The target is the DUF3828 domain-containing protein of Sandaracinus amylolyticus: MRRELIAIAVLGMVACDAPRGVDARFSTPEHTIETLLASYGLEDATQEDIRARMAAHERFELRDRASFEACFADLPPGPVGEGLAGWVLGAIAAGRDELRVEIFGDRATVAPREGVRIAMRREDGAWRIVLDESVPSDVRRALDVVAERHDRRAREQGLPTE

The starting nanobody, numbered sequentially, is: QVQLVESGGGLVQAGGSLRLSCVVSGSSGNVLAIGWYRQAPGKQRELVAAIVLGRIPFYVDSVKGRFTISKDNAKKTVYLQMNSLKPEDTADYFCNLGWSFGSPLSVWGQGTQVTVSS

In silico complex, binder last:
């Protein structure tokens, strides 16, 4: 009895710490989306302001790269990967007040508008966006072409490509 | 290859109308934004109108009620119908296609000149 009470008290003290394996930034599909928006400082921006800024091609500055990258299950390195993630971010941000989230087990879809679907999956207690299932193939092809054109211009100016 | 070709510019008297066309070759289906921009001599390029998320039209205040943006997916063409033209609408008009947030990965056309005489 004395050893079990001590062990129970020790386990109780450990159990009162933080929940294991749960990062609150990614614990629901909605939390991951808010973490994504916050990674660009957009947590308080309205849908209308974001749409106007997107249409004007204003620069959006990445504020937290680690959180941004952690939002994605399958982010490729380099400009194509950033372009794929940027497509998803733009779609979510421009439709942020109209997001429809549907959850089925460890899978979810997020729809910023009719006809646009962002796939998410839960892995190890964290919800992450799956780019391969979210970004349309024609967008991916266009990003490959534009990224290759960008790299060619850099080579012509004698700059490193990557 | 993704290319944008603008057409439909020209000389028109104030109060007149023009319809600009932007033909997209390559891929156009699922861009974040596609739209029209203009640049007057000595001025910075500015937004005129865009389609956001493939469906949502956006206009700057100076053209609301006079200009209409539309698209024909079968022809891969984006249009700018410009009515009640004013001399201050005189500019070089450019089509732009945006794929990603804050990225150098966007595509511009060559431009088409619109001149509105008084």
């Amino acid at each position: 009895m004395r050893r079990e009470l001590i062990a129970i008290a020790v386990l109780g003290m450990v159990a009162c710490d933080a929940p294991r394996g749960v990062d609150a930034r990614f614990s629901t599909p909605e939390h991951t989306i808010e973490t994504l928006l916050a990674s660009y400082g957009l947590e308080d921006a309205t849908q209308e302001d974001i749409r106007a800024r997107m249409a004007a091609h204003e620069r959006f500055e990445l504020r937290d790269r680690a959180s941004f990258e952690a939002c994605f299950a399958d982010l490729p390195p380099g400009p194509v990967g950033e372009g794929l993630a940027g497509w998803v971010l733009g779609a979510i941000a421009a439709g942020r007040d109209e997001l429809r989230v549907e959850i089925f087990g460890d899978r979810a879809t997020v729809a910023p508008r009719e006809g646009v679907r962002i796939a998410m999956r839960r892995e190890d207690g964290a919800w992450r966006i799956v780019l391969d299932e979210s970004v349309p193939s024609d967008v991916r092809r266009a990003l490959d072409v534009v990224a290759e054109r960008h790299d060619r211009r850099a080579r012509e100016q004698g700059l490193p490509t990557e | 290859q993704v290319q944008l070709v603008e057409s439909g510019g020209g000389l028109v008297q104030a109060g007149g109308s023009l319809r600009l066309s932007c033909v997209v070759s390559g891929s156009s289906g699922n861009v974040l934004a596609i739209g029209w921009y203009r640049q007057a001599p000595g001025k910075q390029r500015e937004l005129v109108a865009a389609i956001v998320l493939g469906r949502i039209p956006f206009y700057v205040d100076s053209v609301k009620g006079r200009f209409t943006i539309s698209k024909d997916n079968a022809k891969k063409t984006v249009y700018l119908q410009m009515n009640s033209l004013k001399p201050e609408d005189t500019a070089d008009y450019f089509c732009n296609l945006g794929w990603s947030f804050g990225s150098p990965l966007s595509v511009w056309g060559q431009g088409t000149q619109v001149t509105v005489s008084s």

All structures and outcomes here are predictions, with no binding measurements behind them.

The first step puts phenylalanine in place of Ser103 in the binder's CDR3, and the predicted effect is negative. Neither version docks convincingly, so contacts cannot explain the difference. The starting design remains the incumbent, the design on which the next step builds.

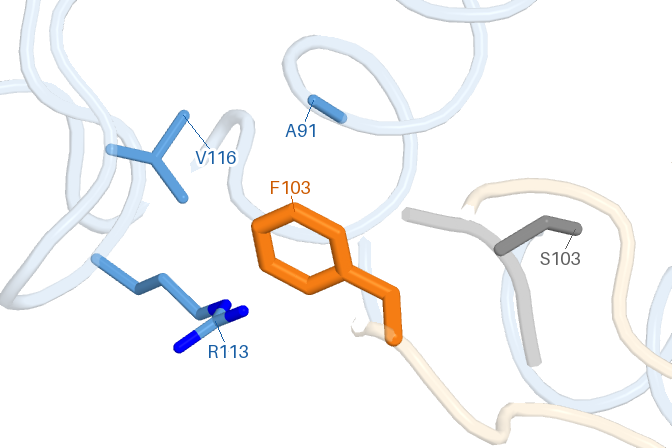
Phenylalanine (orange) in place of Ser103 (gray), with target Ala91, Arg113 and Val116 (blue), the old binder overlaid on the new pose. In every panel, a dashed line is a polar contact in that particular model; only those that persist from model to model count as bonds in the text.

Leucine in place of Trp99 in CDR3 is predicted to improve binding greatly. The nanobody now settles into a defined position, with Leu99 against Ala142, Leu143 and Val146 on a target helix. This nonpolar patch probably accommodates leucine more readily than a bulky indole. The variant becomes the incumbent.

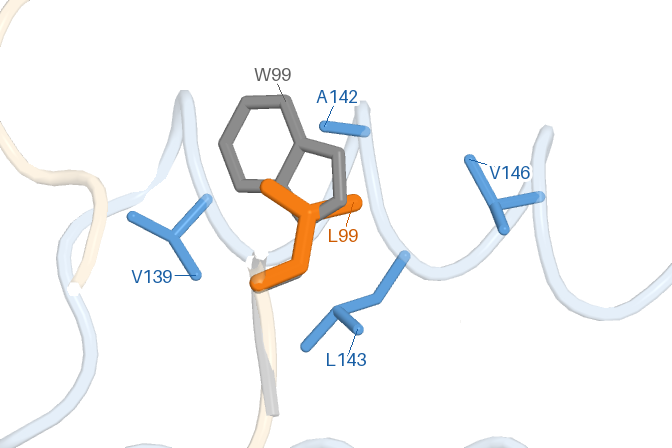
Leucine in place of Trp99, with target Ala142, Leu143 and Val146.

With lysine in place of Ser100 and isoleucine in place of Leu105, both in CDR3, the modelled interaction gets much weaker. In the incumbent, Ser100 lies against target Gly83 and Gly86 and hydrogen-bonds to the Gly83 backbone, while Leu105 meets target Val146, Ala147 and His150. The variant has no reliable placement. Lysine may be too long for so close an approach, though isoleucine could also be responsible.

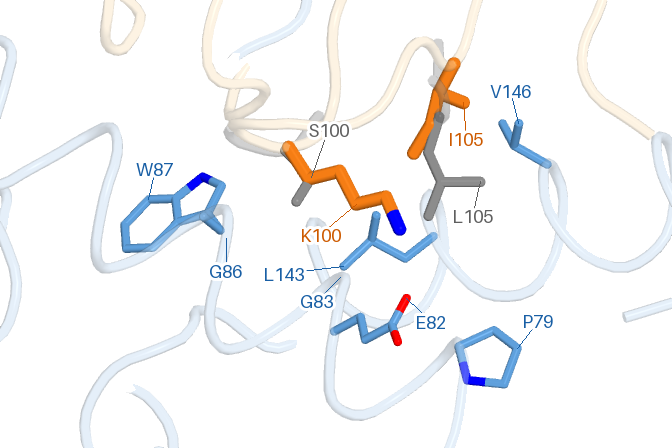
Lysine in place of Ser100 and isoleucine in place of Leu105, with target Gly83, Gly86 and Val146.

Histidine in place of Ser28 in CDR1, together with methionine in place of Leu99, is predicted to destabilize the complex. Ser28 hydrogen-bonds to target Asp138, which histidine only grazes. Methionine keeps target Ala142 and Leu143 but loses Val146. Either loss could matter, and neither substitution is kept.

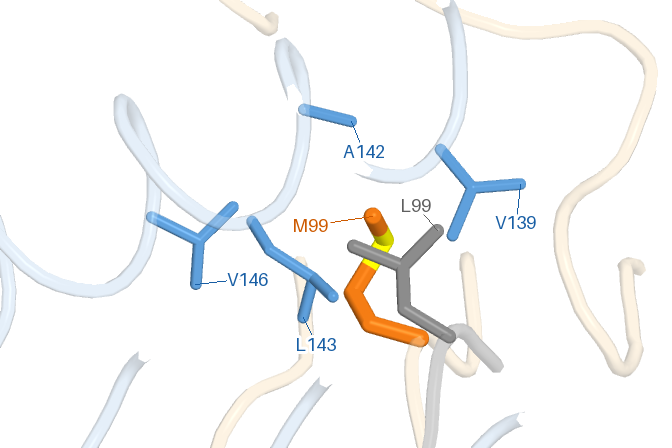
Methionine in place of Leu99, with target Ala142, Leu143 and Val146.

The next step, histidine in place of Ser100 and phenylalanine in place of Leu105, comes out far behind in the prediction. Docking again becomes uncertain. Rings may crowd the target helices where serine and leucine fit, although the paired substitutions leave open which position is less tolerant.

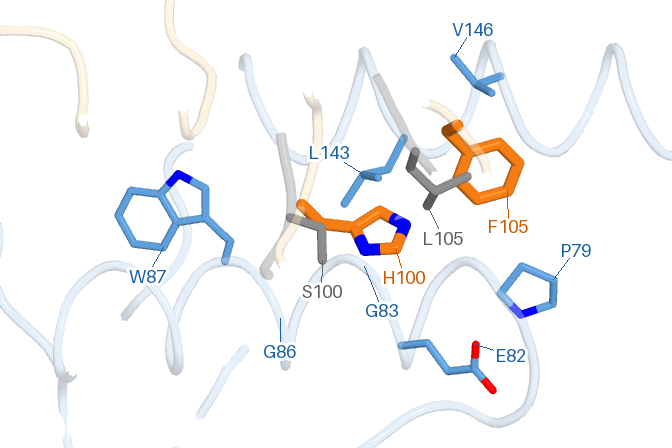
Histidine in place of Ser100 and phenylalanine in place of Leu105, with target Gly83, Gly86 and Val146.

In CDR1, histidine in place of Ser28 and tryptophan in place of Leu32 are predicted to impair binding severely. Leu32 nestles among target Met54, Trp87, Gly90 and Ala91, whereas the variant finds no dependable orientation. Since an earlier His28 variant still docks, overfilling by tryptophan seems the likelier cause.

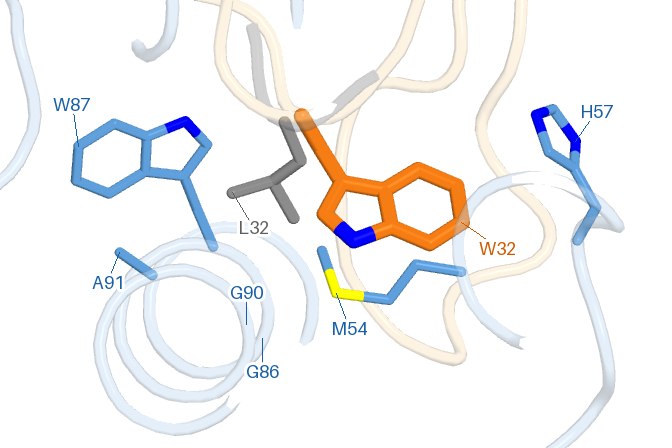
Tryptophan in place of Leu32, with target Met54, Trp87, Gly90 and Ala91.

Serine in place of Phe101 in CDR3 has a strongly negative predicted effect. The phenylalanine occupies a hydrophobic site formed by target Tyr40, Leu42, Met54, Phe60, Gly86, Leu89 and Gly90, and its backbone hydrogen-bonds to that of Gly86. With serine, no clear binding mode emerges, suggesting that a small polar group cannot satisfy this site.

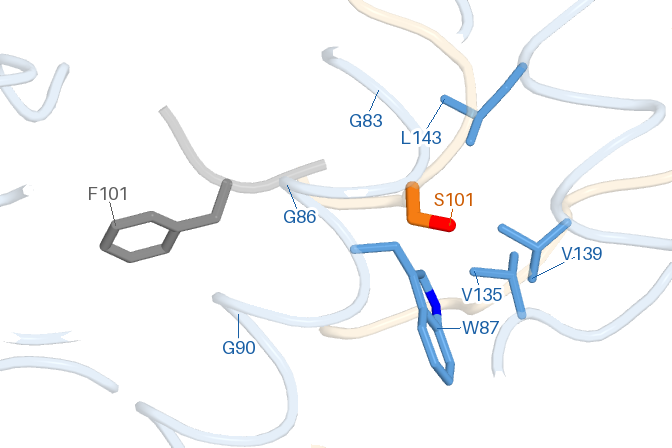
Serine in place of Phe101, overlaid on the earlier design's pose, with target Gly86, Trp87 and Gly90.

The modelled interaction gets weaker with tyrosine in place of Phe58 in CDR2 and phenylalanine in place of Leu99. Tyr58 keeps target Ala52 and adds Ala55, Phe99 meets the same residues as leucine, and binder Tyr37 gains target Ala56. These contacts do not explain the decline, and the incumbent stands.

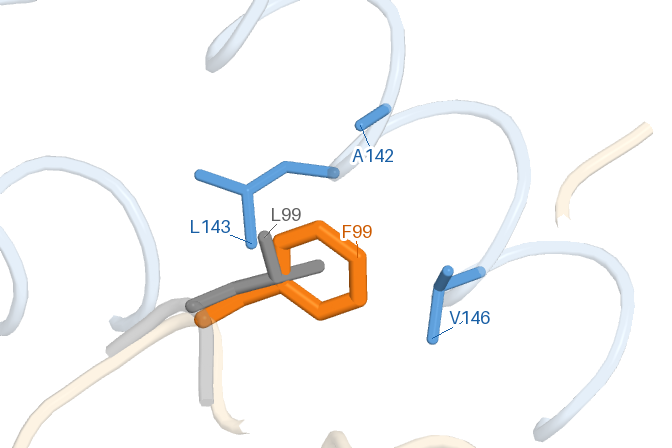
Phenylalanine in place of Leu99, with target Ala142, Leu143 and Val146.

Valine in place of both Ala50 in CDR2 and Phe101 in CDR3 is predicted to stabilize the complex. Val50 rests on target Ala55, as alanine does. Val101 gives up target Tyr40 and Leu42 but retains the rest of the hydrophobic site and the backbone bond to Gly86. Given the serine result, position 101 appears to need nonpolar character more than a ring. Both valines are carried forward, with their separate contributions unknown.

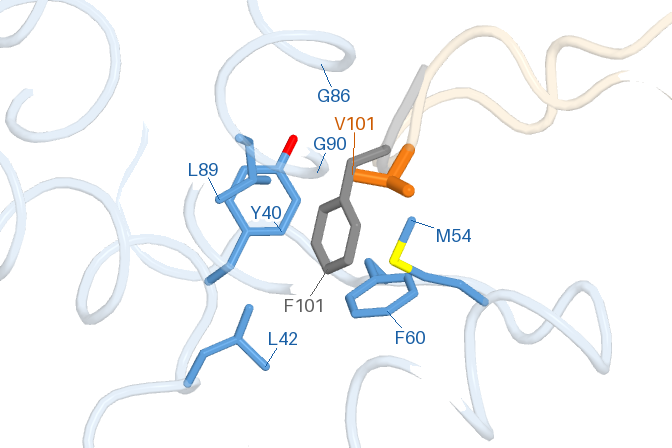
Valine in place of Phe101, with target Tyr40, Met54, Phe60 and Leu89.

Aspartate in place of Asn96 and threonine in place of Ser106, both in CDR3, come out far behind in the prediction. Residue 96 still hydrogen-bonds to target His57, residue 106 still only brushes His57 and Val146, and binder Val107 gains contact with target Val146. The contacts offer no explanation, though partly burying a new charge might be costly.

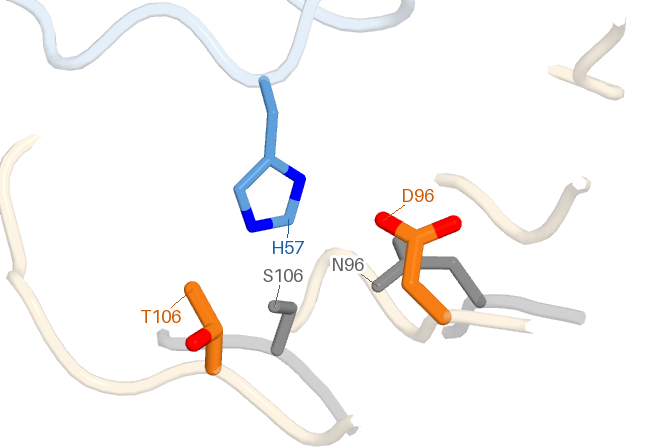
Aspartate in place of Asn96 and threonine in place of Ser106, with target His57.

With alanine in place of Val31 in CDR1 and phenylalanine in place of Ser103, the modelled interaction gets much stronger, and both pass into the incumbent. Ser103 has no lasting partner, whereas Phe103 lies against target Pro79 and Glu82. Residue 31 stays at the fringe of target Trp87 and Val139. Elsewhere, binder Asn30 gains packing and a backbone hydrogen bond with target Asp138, and binder Leu105 reaches Leu143. Binder Ser100 loses a bond to the target Trp87 backbone, and Val101 loses packing against target Phe60 and Gly86.

A ring against proline is a plausible gain, but alanine may also help by letting CDR1 settle. The contrast with the first step suggests that the value of Phe103 depends on the surrounding sequence.

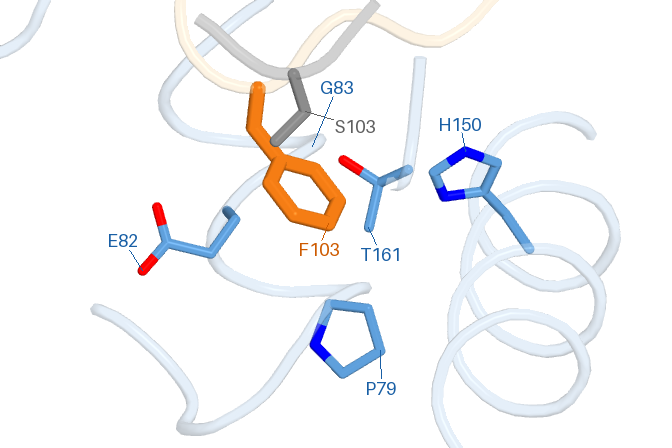
Phenylalanine in place of Ser103, with target Pro79, Glu82 and Gly83.

For tryptophan in place of Asn30 in CDR1 and isoleucine in place of Leu53 in CDR2, the predicted effect is negative. Isoleucine preserves the contacts with target Ala91, Ala94 and Arg113. Tryptophan keeps the backbone bond to target Trp87 and reaches Arg113, but abandons Pro136 and Asp138. Lost hydrogen bonding to Asp138 may be the cost, even though binder Ser28 gains a bond there.

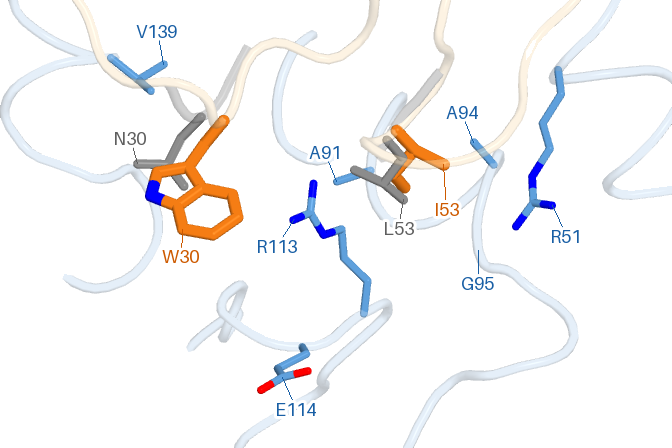
Tryptophan in place of Asn30 and isoleucine in place of Leu53, with target Ala91, Ala94 and Arg113.

Tyrosine in place of Ser27 in CDR1 and alanine in place of Ser106 are predicted to destabilize the complex markedly. Ser27 sits against target Asp138, which tyrosine scarcely reaches, and residue 106 remains marginal beside target Val146. Binder Leu105 loses target His150, while binder Ser28, Ser100 and Val101 gain contacts. These mixed shifts do not account for so large a setback.

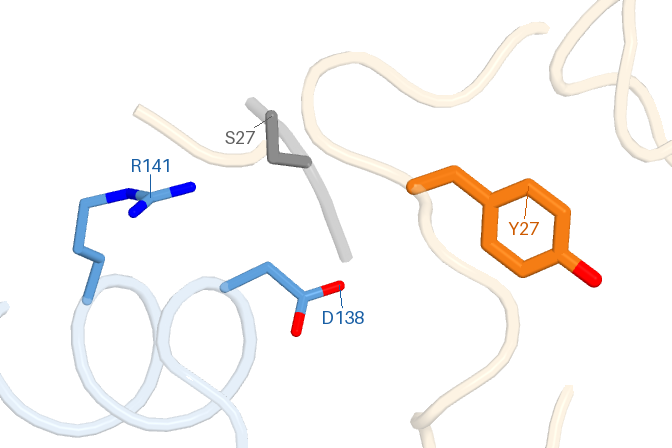
Tyrosine in place of Ser27, with target Asp138 and Arg141.

Tryptophan in place of Ser27, paired with isoleucine in place of Leu99, is predicted to impair binding. Residue 27 moves from target Asp138 to Val139, and residue 99 keeps Leu143 but loses Ala142. Despite gains at binder Ser100 and Val101, Asn30 loses its backbone bond to target Asp138 and Leu105 parts from target His150. The fit along this helix may therefore be looser.

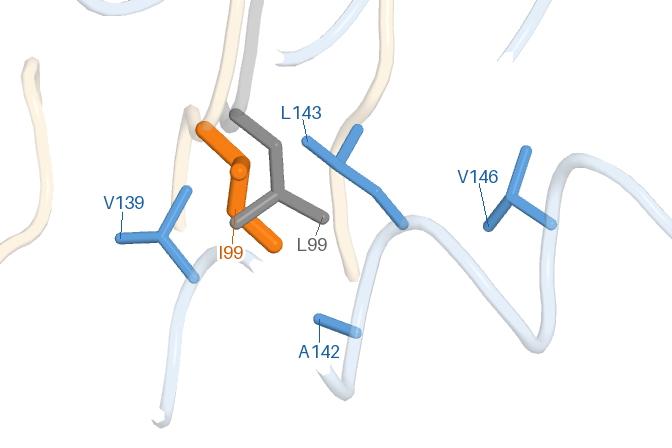
Isoleucine in place of Leu99, with target Val139, Ala142 and Leu143.

Tryptophan in place of Phe58 comes out far behind in the prediction. Phenylalanine covers target Ala52 and Ala55, but tryptophan makes no sustained contact, perhaps because the larger ring cannot lie against this helix. Binder Leu105 also loses target His150, and added packing by binder Val101 evidently does not compensate.

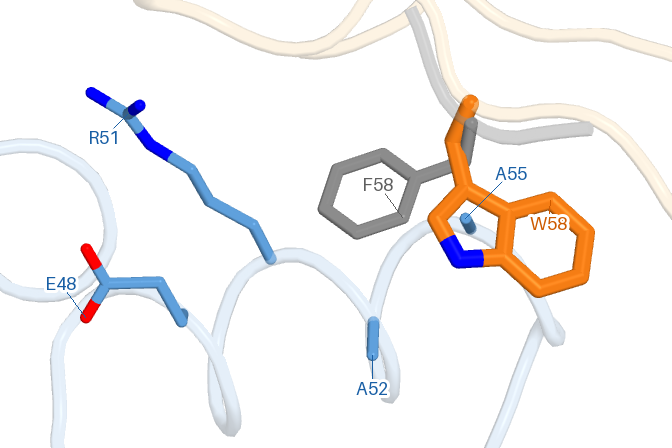
Tryptophan in place of Phe58, with target Arg51, Ala52 and Ala55.

The best design carries Ala31, Val50, Leu99, Val101 and Phe103. It comes out far ahead of the start in the prediction, with a confidently modelled interface, and its sequence is: QVQLVESGGGLVQAGGSLRLSCVVSGSSGNALAIGWYRQAPGKQRELVAVIVLGRIPFYVDSVKGRFTISKDNAKKTVYLQMNSLKPEDTADYFCNLGLSVGFPLSVWGQGTQVTVSS

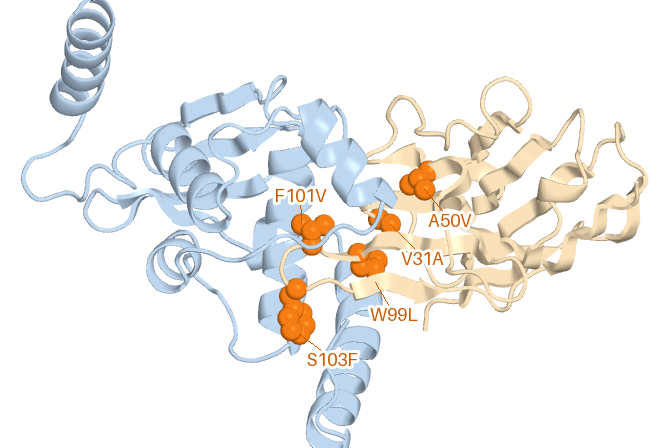
The final complex, with the target pale blue, the binder pale orange and side chains that differ from the start as orange spheres.

Against this target, the predictions favor a binder that lays moderately sized nonpolar side chains on the helices. Leucine at binder position 99, the only gain isolated by a single substitution, joins Leu105 along the target stretch from Ala142 to His150. Binder Leu32 and a hydrophobic residue 101 cover the region around target Met54, Trp87 and Leu89. Phenylalanine suits position 58, against target Ala52 and Ala55, and, in this final sequence, position 103, against Pro79 and Glu82.

The favored polar contacts include binder Ser100 with the target Gly83 backbone, Asn30 with target Asp138, and Asn96 and Tyr37 with target His57. Binder Arg55, never varied, adds a salt bridge to target Glu98. The predictions most directly disfavor tryptophan at binder positions 58 and 99 and serine at 101. On the less certain evidence of paired substitutions, they also argue against larger residues at 27, 28, 30, 32 and 100, a negative charge at 96, and replacing Leu99 or Leu105.